Mutating a nanobody against an SMI1/KNR4 family protein

The target was an SMI1/KNR4 family protein from Planctomycetaceae, or possibly one domain of it. The nanobody's site was a largely hydrophobic surface formed by several strands and a neighboring short helix and loop.

Target sequence: MELDDIYEELLVLVSDYGAQVDTPIESEHFFEALIKEFDGTQSEFLLFVQDNLPNWYRSVPENGPNWIQDAEWQFHDGKPMLFLGEIKVPKSAGVFHDDAAVFIFLSESGISKSVIQVA

Starting nanobody sequence: QVQLVETGGGLVQPGGSLKLSCAASGSISRFLLMGWYRQAPGKQRELVATMAIGGGYISEDSVKGRFTISRDNAKNTVYLQMNSLKPEDTAVYYCNALDLANLEEPYWGQGTQVTVSS

Predicted starting complex, target first:
């Protein structure tokens, strides 16, 4: 089975965790590697994904990221990073033309990544 | 008290390059955002690019592919590499930094002039 064969089903599952299938490219590679190593049917693979999503997409805040735009879960060394939290930047600060947030992620090795989204 | 010091502005021909630097005085390494704004004569100040701690960034559409923002967090310094400069890039470029501890009052530099003219 190929990623394109199950894309829509995967998208439904991962969107509940605030993630995308093919954004960033590391996410696409992550799922492609999982598919390549999996021995079973398409339905069995989707159950395997569903059961493992909470362990892959870990979040310090219980509800995960409150994305303003499309979800942009960050990856390091081929794996989803831990979501540490978001910092809201109000329009009144004069930095952006509208309300914004900075979403902060951490790898197991201590590398950080961030995403800026503006409303 | 933090002060932002810009360097690297100047006069350049169309198609040329400049690199702006902005160093924050002080030993604070907790700026959530460091970035660049510009103001051309008769226009409002506009965002050019800004970078968050952790490397996420936004740039204005008109500069994408030509300008690259980067940070050195150990030095509390933000850079703007400007390539393929056009006359419409002529402006005063201001450094901006938003302290993680005070999201209501960003710091501003005094600005550096960039002039693109033949």
């Amino acid at each position: 089975m190929e990623l394109d064969d199950i894309y829509e089903e995967l998208l439904v599952l991962v969107s509940d965790y605030g993630a995308q299938v093919d954004t960033p490219i590391e996410s696409e590679h992550f799922f492609e590697a999982l598919i390549k190593e999996f021995d079973g049917t398409q339905s069995e693979f989707l159950l395997f994904v569903q059961d493992n999503l909470p362990n892959w997409y870990r979040s310090v805040p219980e509800n995960g990221p409150n994305w303003i735009q499309d979800a942009e879960w960050q990856f390091h060394d081929g794996k989803p990073m831990l979501f540490l939290g978001e910092i809201k930047v109000p329009k009144s600060a004069g930095v952006f033309h509208d309300d914004a947030a900075v979403f902060i992620f951490l790898s197991e090795s201590g590398i950080s990544k961030s995403v800026i989204q503006v409303a | 008290q933090v002060q932002l010091v810009e360097t690297g502005g100047g006069l350049v021909q169309p198609g040329g390059s400049l690199k702006l630097s902005c160093a924050a005085s002080g030993s604070i390494s907790r700026f959530l955002l460091m970035g660049w704004y510009r103001q051309a004569p008769g226009k409002q100040r506009e965002l050019v690019a800004t970078m968050a701690i952790g490397g996420g960034y936004i740039s204005e559409d008109s500069v994408k592919g030509r300008f690259t923002i980067s940070r050195d967090n150990a030095k509390n310094t933000v850079y703007l590499q400007m390539n393929s400069l056009k006359p419409e890039d002529t402006a005063v470029y201001y450094c901006n930094a938003l302290d993680l501890a005070n999201l209501e009052e960003p710091y501003w530099g005094q600005g550096t002039q960039v002039t693109v003219s033949s």

The binder's CDR2 backbone hydrogen bonded to target Ser114, while its framework covered target Val95 and Phe96. CDR1 and CDR3 added leucines around target Ile87, Val89 and Val102. All structures and binding changes described here were computed, not observed in an experiment. Each variant was made from the working design, the best one up to that point.

The first variant, I53L/G54K, changed CDR2 residues whose backbones hydrogen bonded to target Ser114. With these mutations, the complex was predicted to be far less stable. No reliable binding arrangement emerged, so neither mutation could be singled out.

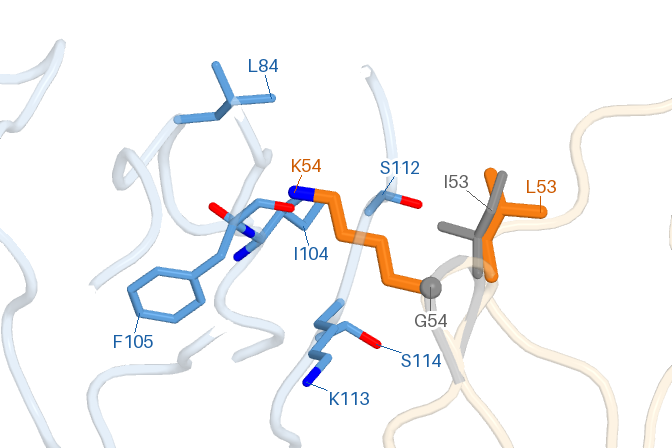
I53L/G54K on the earlier pose near target Ile104 and Ser114, with old side chains gray, new ones orange and target residues blue. Dashes in these pictures mark polar contacts in a single prediction; a bond that most other predictions lack is treated as absent in the text.

G54P changed only Gly54, which paired backbone to backbone with target Ser114. The binder's modelled grip was greatly loosened, and its position became uncertain. Proline lacks a backbone NH and restricts the chain's shape, either of which could have spoiled that pairing.

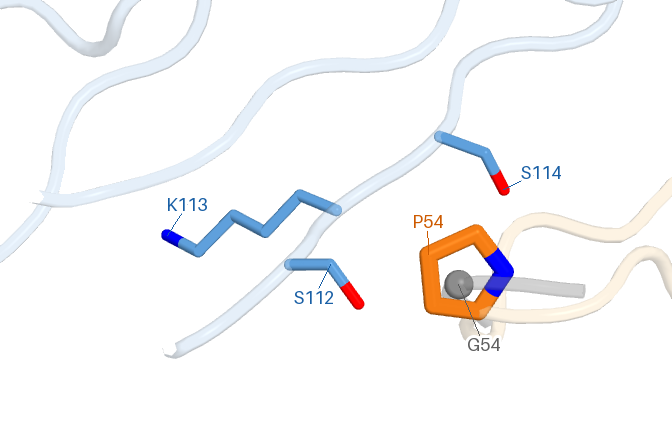
G54P beside target Ser112, Lys113 and Ser114.

In CDR3, L100D replaced a leucine resting on target Ile87. This made for a worse predicted binder, with no dependable pose. A charged aspartate was probably a poor partner for the greasy isoleucine.

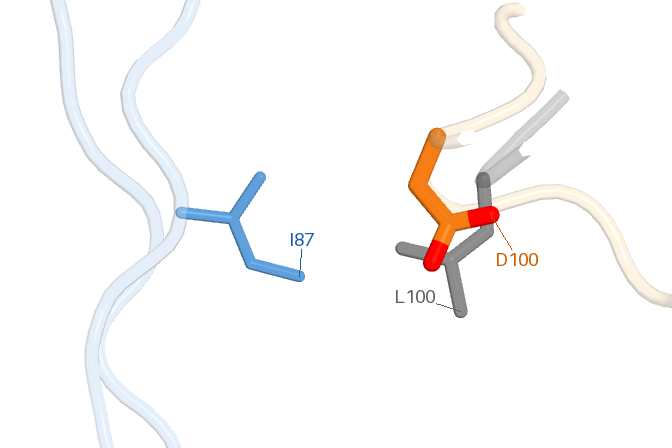
L100D beside target Ile87.

A52E/Y57W altered CDR2, where Ala52 sat against target Val102 and Ile116 and Tyr57 grazed that same isoleucine. Predicted affinity fell sharply, and the binder could not be placed with confidence. Burying a glutamate among hydrophobic residues was a plausible cause, though the tryptophan may have contributed.

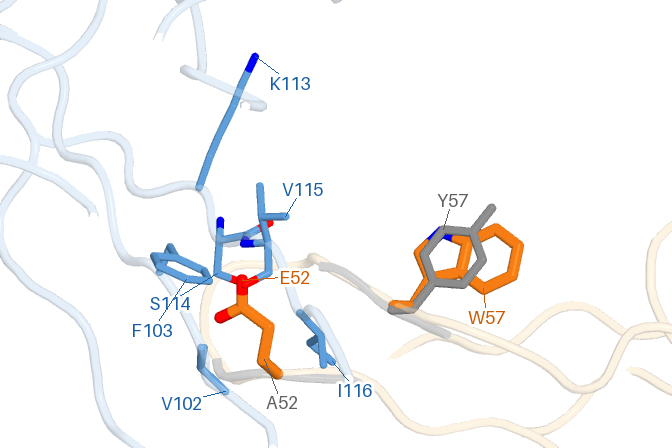
A52E/Y57W on the earlier pose near target Val102, Ser114 and Ile116.

T50I/G54T changed Thr50, which lay against target Phe96, and Gly54, the partner of target Ser114. The variant was expected to be much less able to bind. It had no trustworthy contacts to explain why.

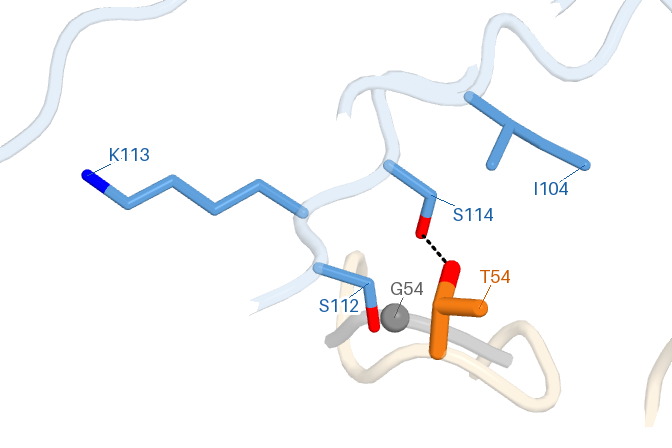
G54T beside target Ile104, Ser112, Lys113 and Ser114.

G55S/I58G added a side chain where the CDR2 backbone bonded to target Ser114 and removed one that covered target Ile116. The computed complex was far less stable and had no settled geometry. Lost packing at position 58 or crowding at 55 could have been responsible.

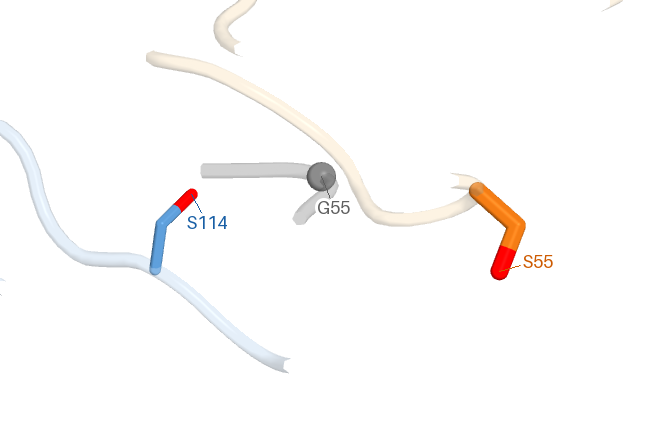
G55S on the earlier pose beside target Ser114.

L100I/P106A altered CDR3, where Leu100 touched target Ile87 and Pro106 touched target Val95. The predicted grip tightened, and this became the working design. Ile100 kept the leucine's contact, Ala106 only brushed target Ala93 and Val95, and binder Leu33 gained packing against target Val89. The loops may have settled more comfortably, but the two mutations' effects could not be separated.

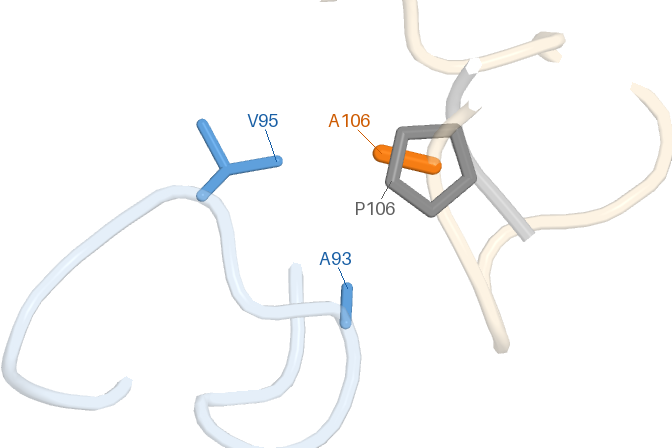
P106A beside target Ala93 and Val95.

L33V shortened the CDR1 leucine that now lay among target Val89, Phe96 and Ile116. It made for a far worse binder in the model. Val33 merely skimmed target Val95, Phe96, Val102 and Ile116, and binder Leu47 lost its packing against target Phe96. Valine apparently lacked the reach to fill this space.

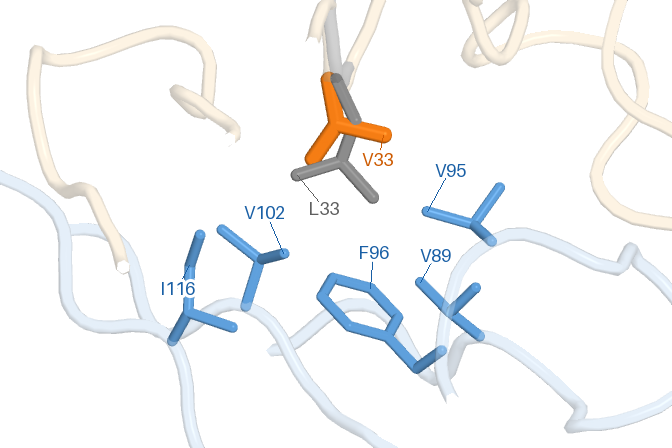
L33V among target Val89, Val95, Phe96, Val102 and Ile116.

Next door, L32P replaced a leucine contacting target Ile87 and Val102. Computed affinity decreased. The binder adopted a different pose, with Pro32 against target Ile87 and Ile104, perhaps because proline reshaped CDR1.

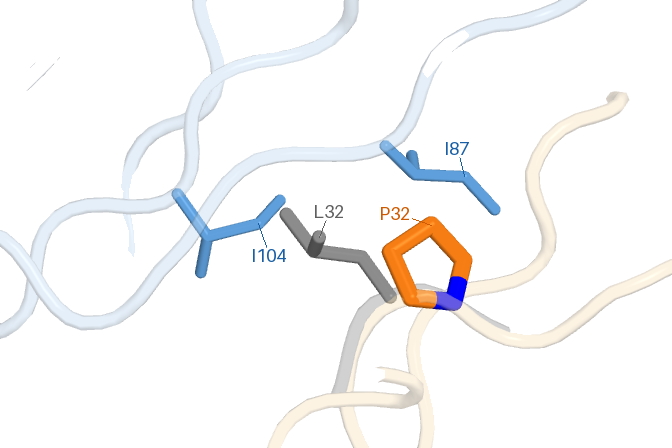
L32P near target Ile87 and Ile104, with the earlier binder overlaid on the variant's pose.

G56L put a leucine on a CDR2 position whose backbone bonded to target Ser114. The variant was predicted to be far less able to bind, and no clear pose was found. The loop may have needed glycine's small size or flexibility here.

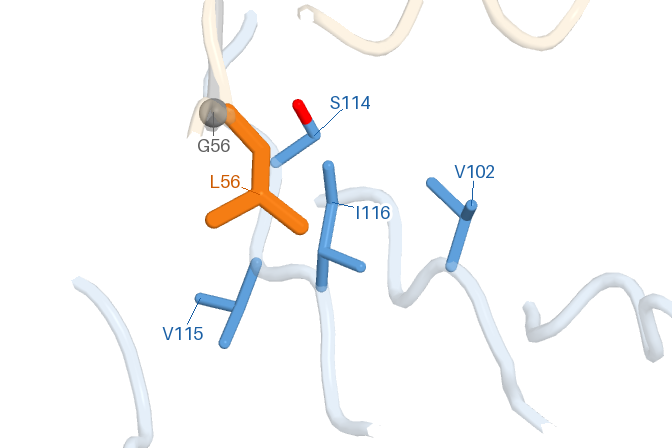
G56L on the earlier pose near target Val102, Ser114 and Ile116.

G54Y placed an aromatic ring on the glycine paired with the backbone of target Ser114. The complex was predicted to be far more stable, and the mutation joined L100I/P106A in the working design. Tyr54 preserved the backbone pairing and lay against target Ile104, Ser112 and Lys113. Binder Leu33 gained a contact with target Val102 as binder Ala52 lost it, and binder Ile53 and Gly56 gave up their hydrogen bonds to target Ser114. The surface covered by the ring probably outweighed those losses.

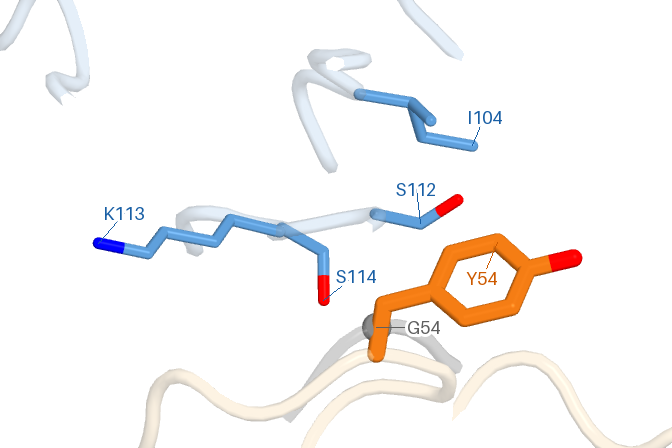
G54Y beside target Ile104, Ser112, Lys113 and Ser114.

A52H/G56Y enlarged Ala52, which rested on target Ile116, and Gly56, now in only light contact with target Ser114 and Ile116. The modelled grip loosened greatly, leaving no reliable pose. Crowding seemed likely, in keeping with the earlier variants that enlarged these positions.

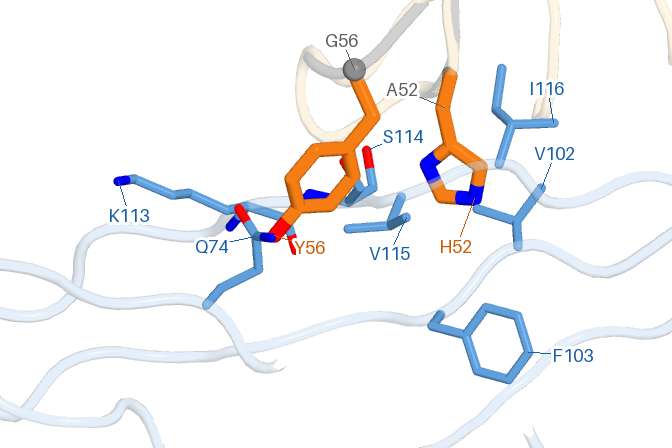
A52H/G56Y on the earlier pose near target Val102, Ser114 and Ile116.

Y54E exchanged the ring covering target Ile104, Ser112 and Lys113 for a carboxylate. The predicted result was a far worse binder. Glu54 hydrogen bonded to target Ser112 and touched target Lys113 and Ser114, but lost the backbone pairing and the packing against target Ile104. Binder Gly56 regained its bond to target Ser114, while binder Leu33 lost its contact with target Val102. The new polar contacts apparently could not replace what tyrosine had supplied.

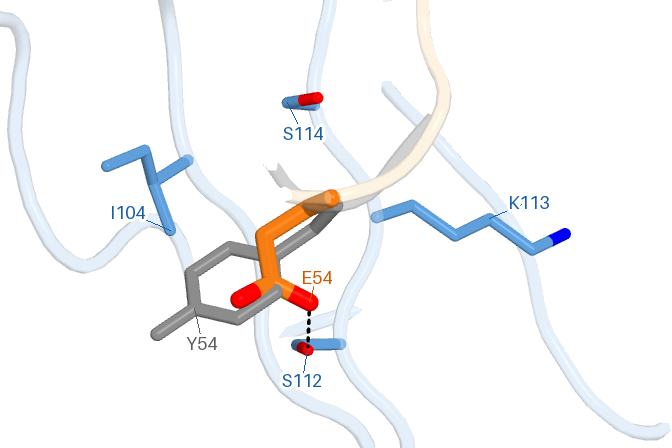
Y54E beside target Ile104, Ser112, Lys113 and Ser114.

M51N/Y54Q replaced the same tyrosine along with Met51, which grazed target Ile116. Predicted affinity dropped steeply, and the binder's placement was uncertain. Losing the ring was a likely cause, although the asparagine could also have disturbed CDR2.

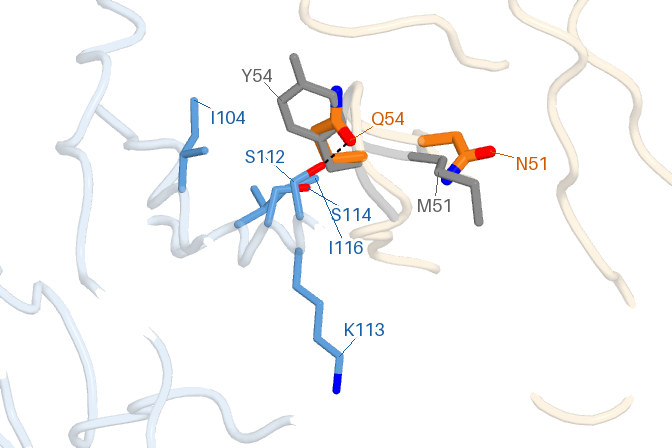
M51N/Y54Q near target Ile104, Ser112, Ser114 and Ile116.

T50W/A106W changed Thr50, against target Phe96, and Ala106, whose backbone by now hydrogen bonded to that of target Ala93. The variant was expected to be much less able to bind, and it had no convincing pose. One or both tryptophans may have been too large to fit beside the target's helix and loop.

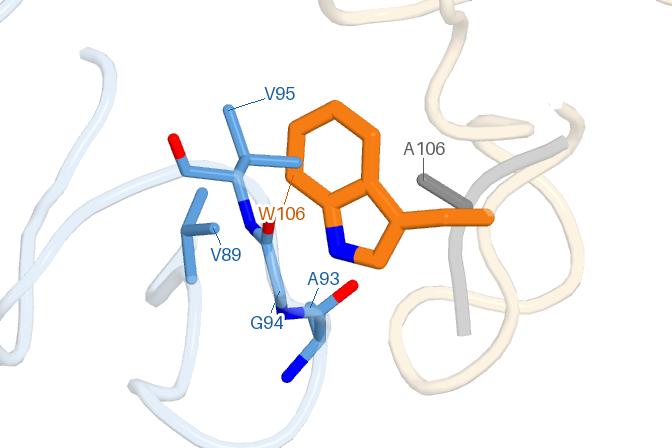
A106W on the earlier pose near target Val89, Ala93, Gly94 and Val95.

L33Q/L103F replaced Leu33, nestled among target Val89, Phe96, Val102 and Ile116, and CDR3's Leu103, which touched target Ile87. The computed complex was far less stable. In a different pose, Gln33 met target Leu84, while Phe103 contacted target Ile87, Val102, Ile104 and Ser114 and made a backbone hydrogen bond to target Ser112. Those contacts probably could not offset losing the central leucine, though neither mutation was tested alone.

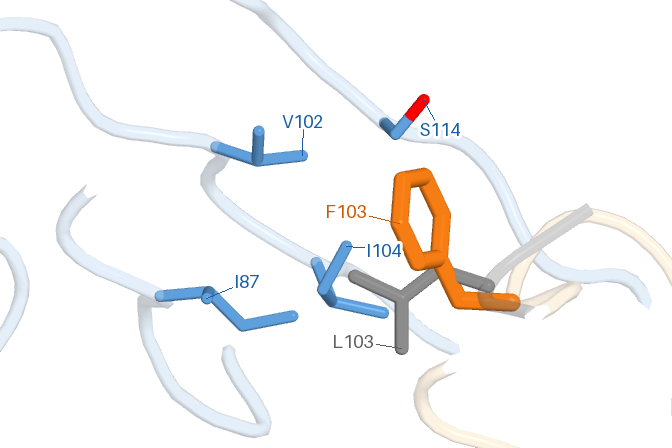
L103F near target Ile87, Val102, Ile104 and Ser114, with the earlier binder overlaid on the variant's pose.

The best design overall carried G54Y/L100I/P106A. It was predicted to bind far better than the starting nanobody, with a confidently modelled interface.

Final sequence: QVQLVETGGGLVQPGGSLKLSCAASGSISRFLLMGWYRQAPGKQRELVATMAIYGGYISEDSVKGRFTISRDNAKNTVYLQMNSLKPEDTAVYYCNALDIANLEEAYWGQGTQVTVSS

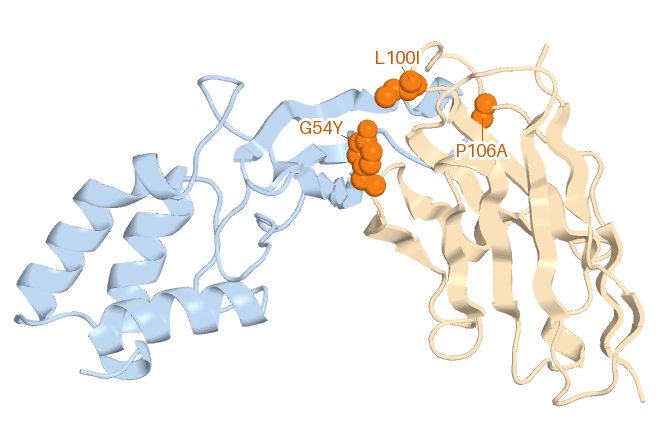
The whole final complex, with the target pale blue, the binder pale orange and the G54Y/L100I/P106A side chains as orange spheres.

The predictions favored a binder that covered this target's hydrophobic surface with well-fitted nonpolar side chains. Binder Leu33 reached across target Val89, Phe96, Val102 and Ile116, while binder Leu32, Ile100 and Leu103 surrounded target Ile87. Binder Tyr37, Leu47, Thr50 and Leu98 held the loop carrying target Val95 and Phe96, and binder Ile58 covered target Ile116. In CDR2, the clearest preference was for a tyrosine at 54 that reached target Ile104 while keeping the backbone paired with target Ser114. Small residues appeared to suit binder positions 52, 55 and 56, and Ala106 was favored in combination with Ile100.

The predictions disfavored proline at binder positions 32 and 54, acidic residues at 54 and 100, a shorter side chain at 33 and bulk at 56. Paired mutations also argued, less directly, against a polar residue at 33, a large or charged one at 52, glycine at 58 and tryptophans at 50 and 106.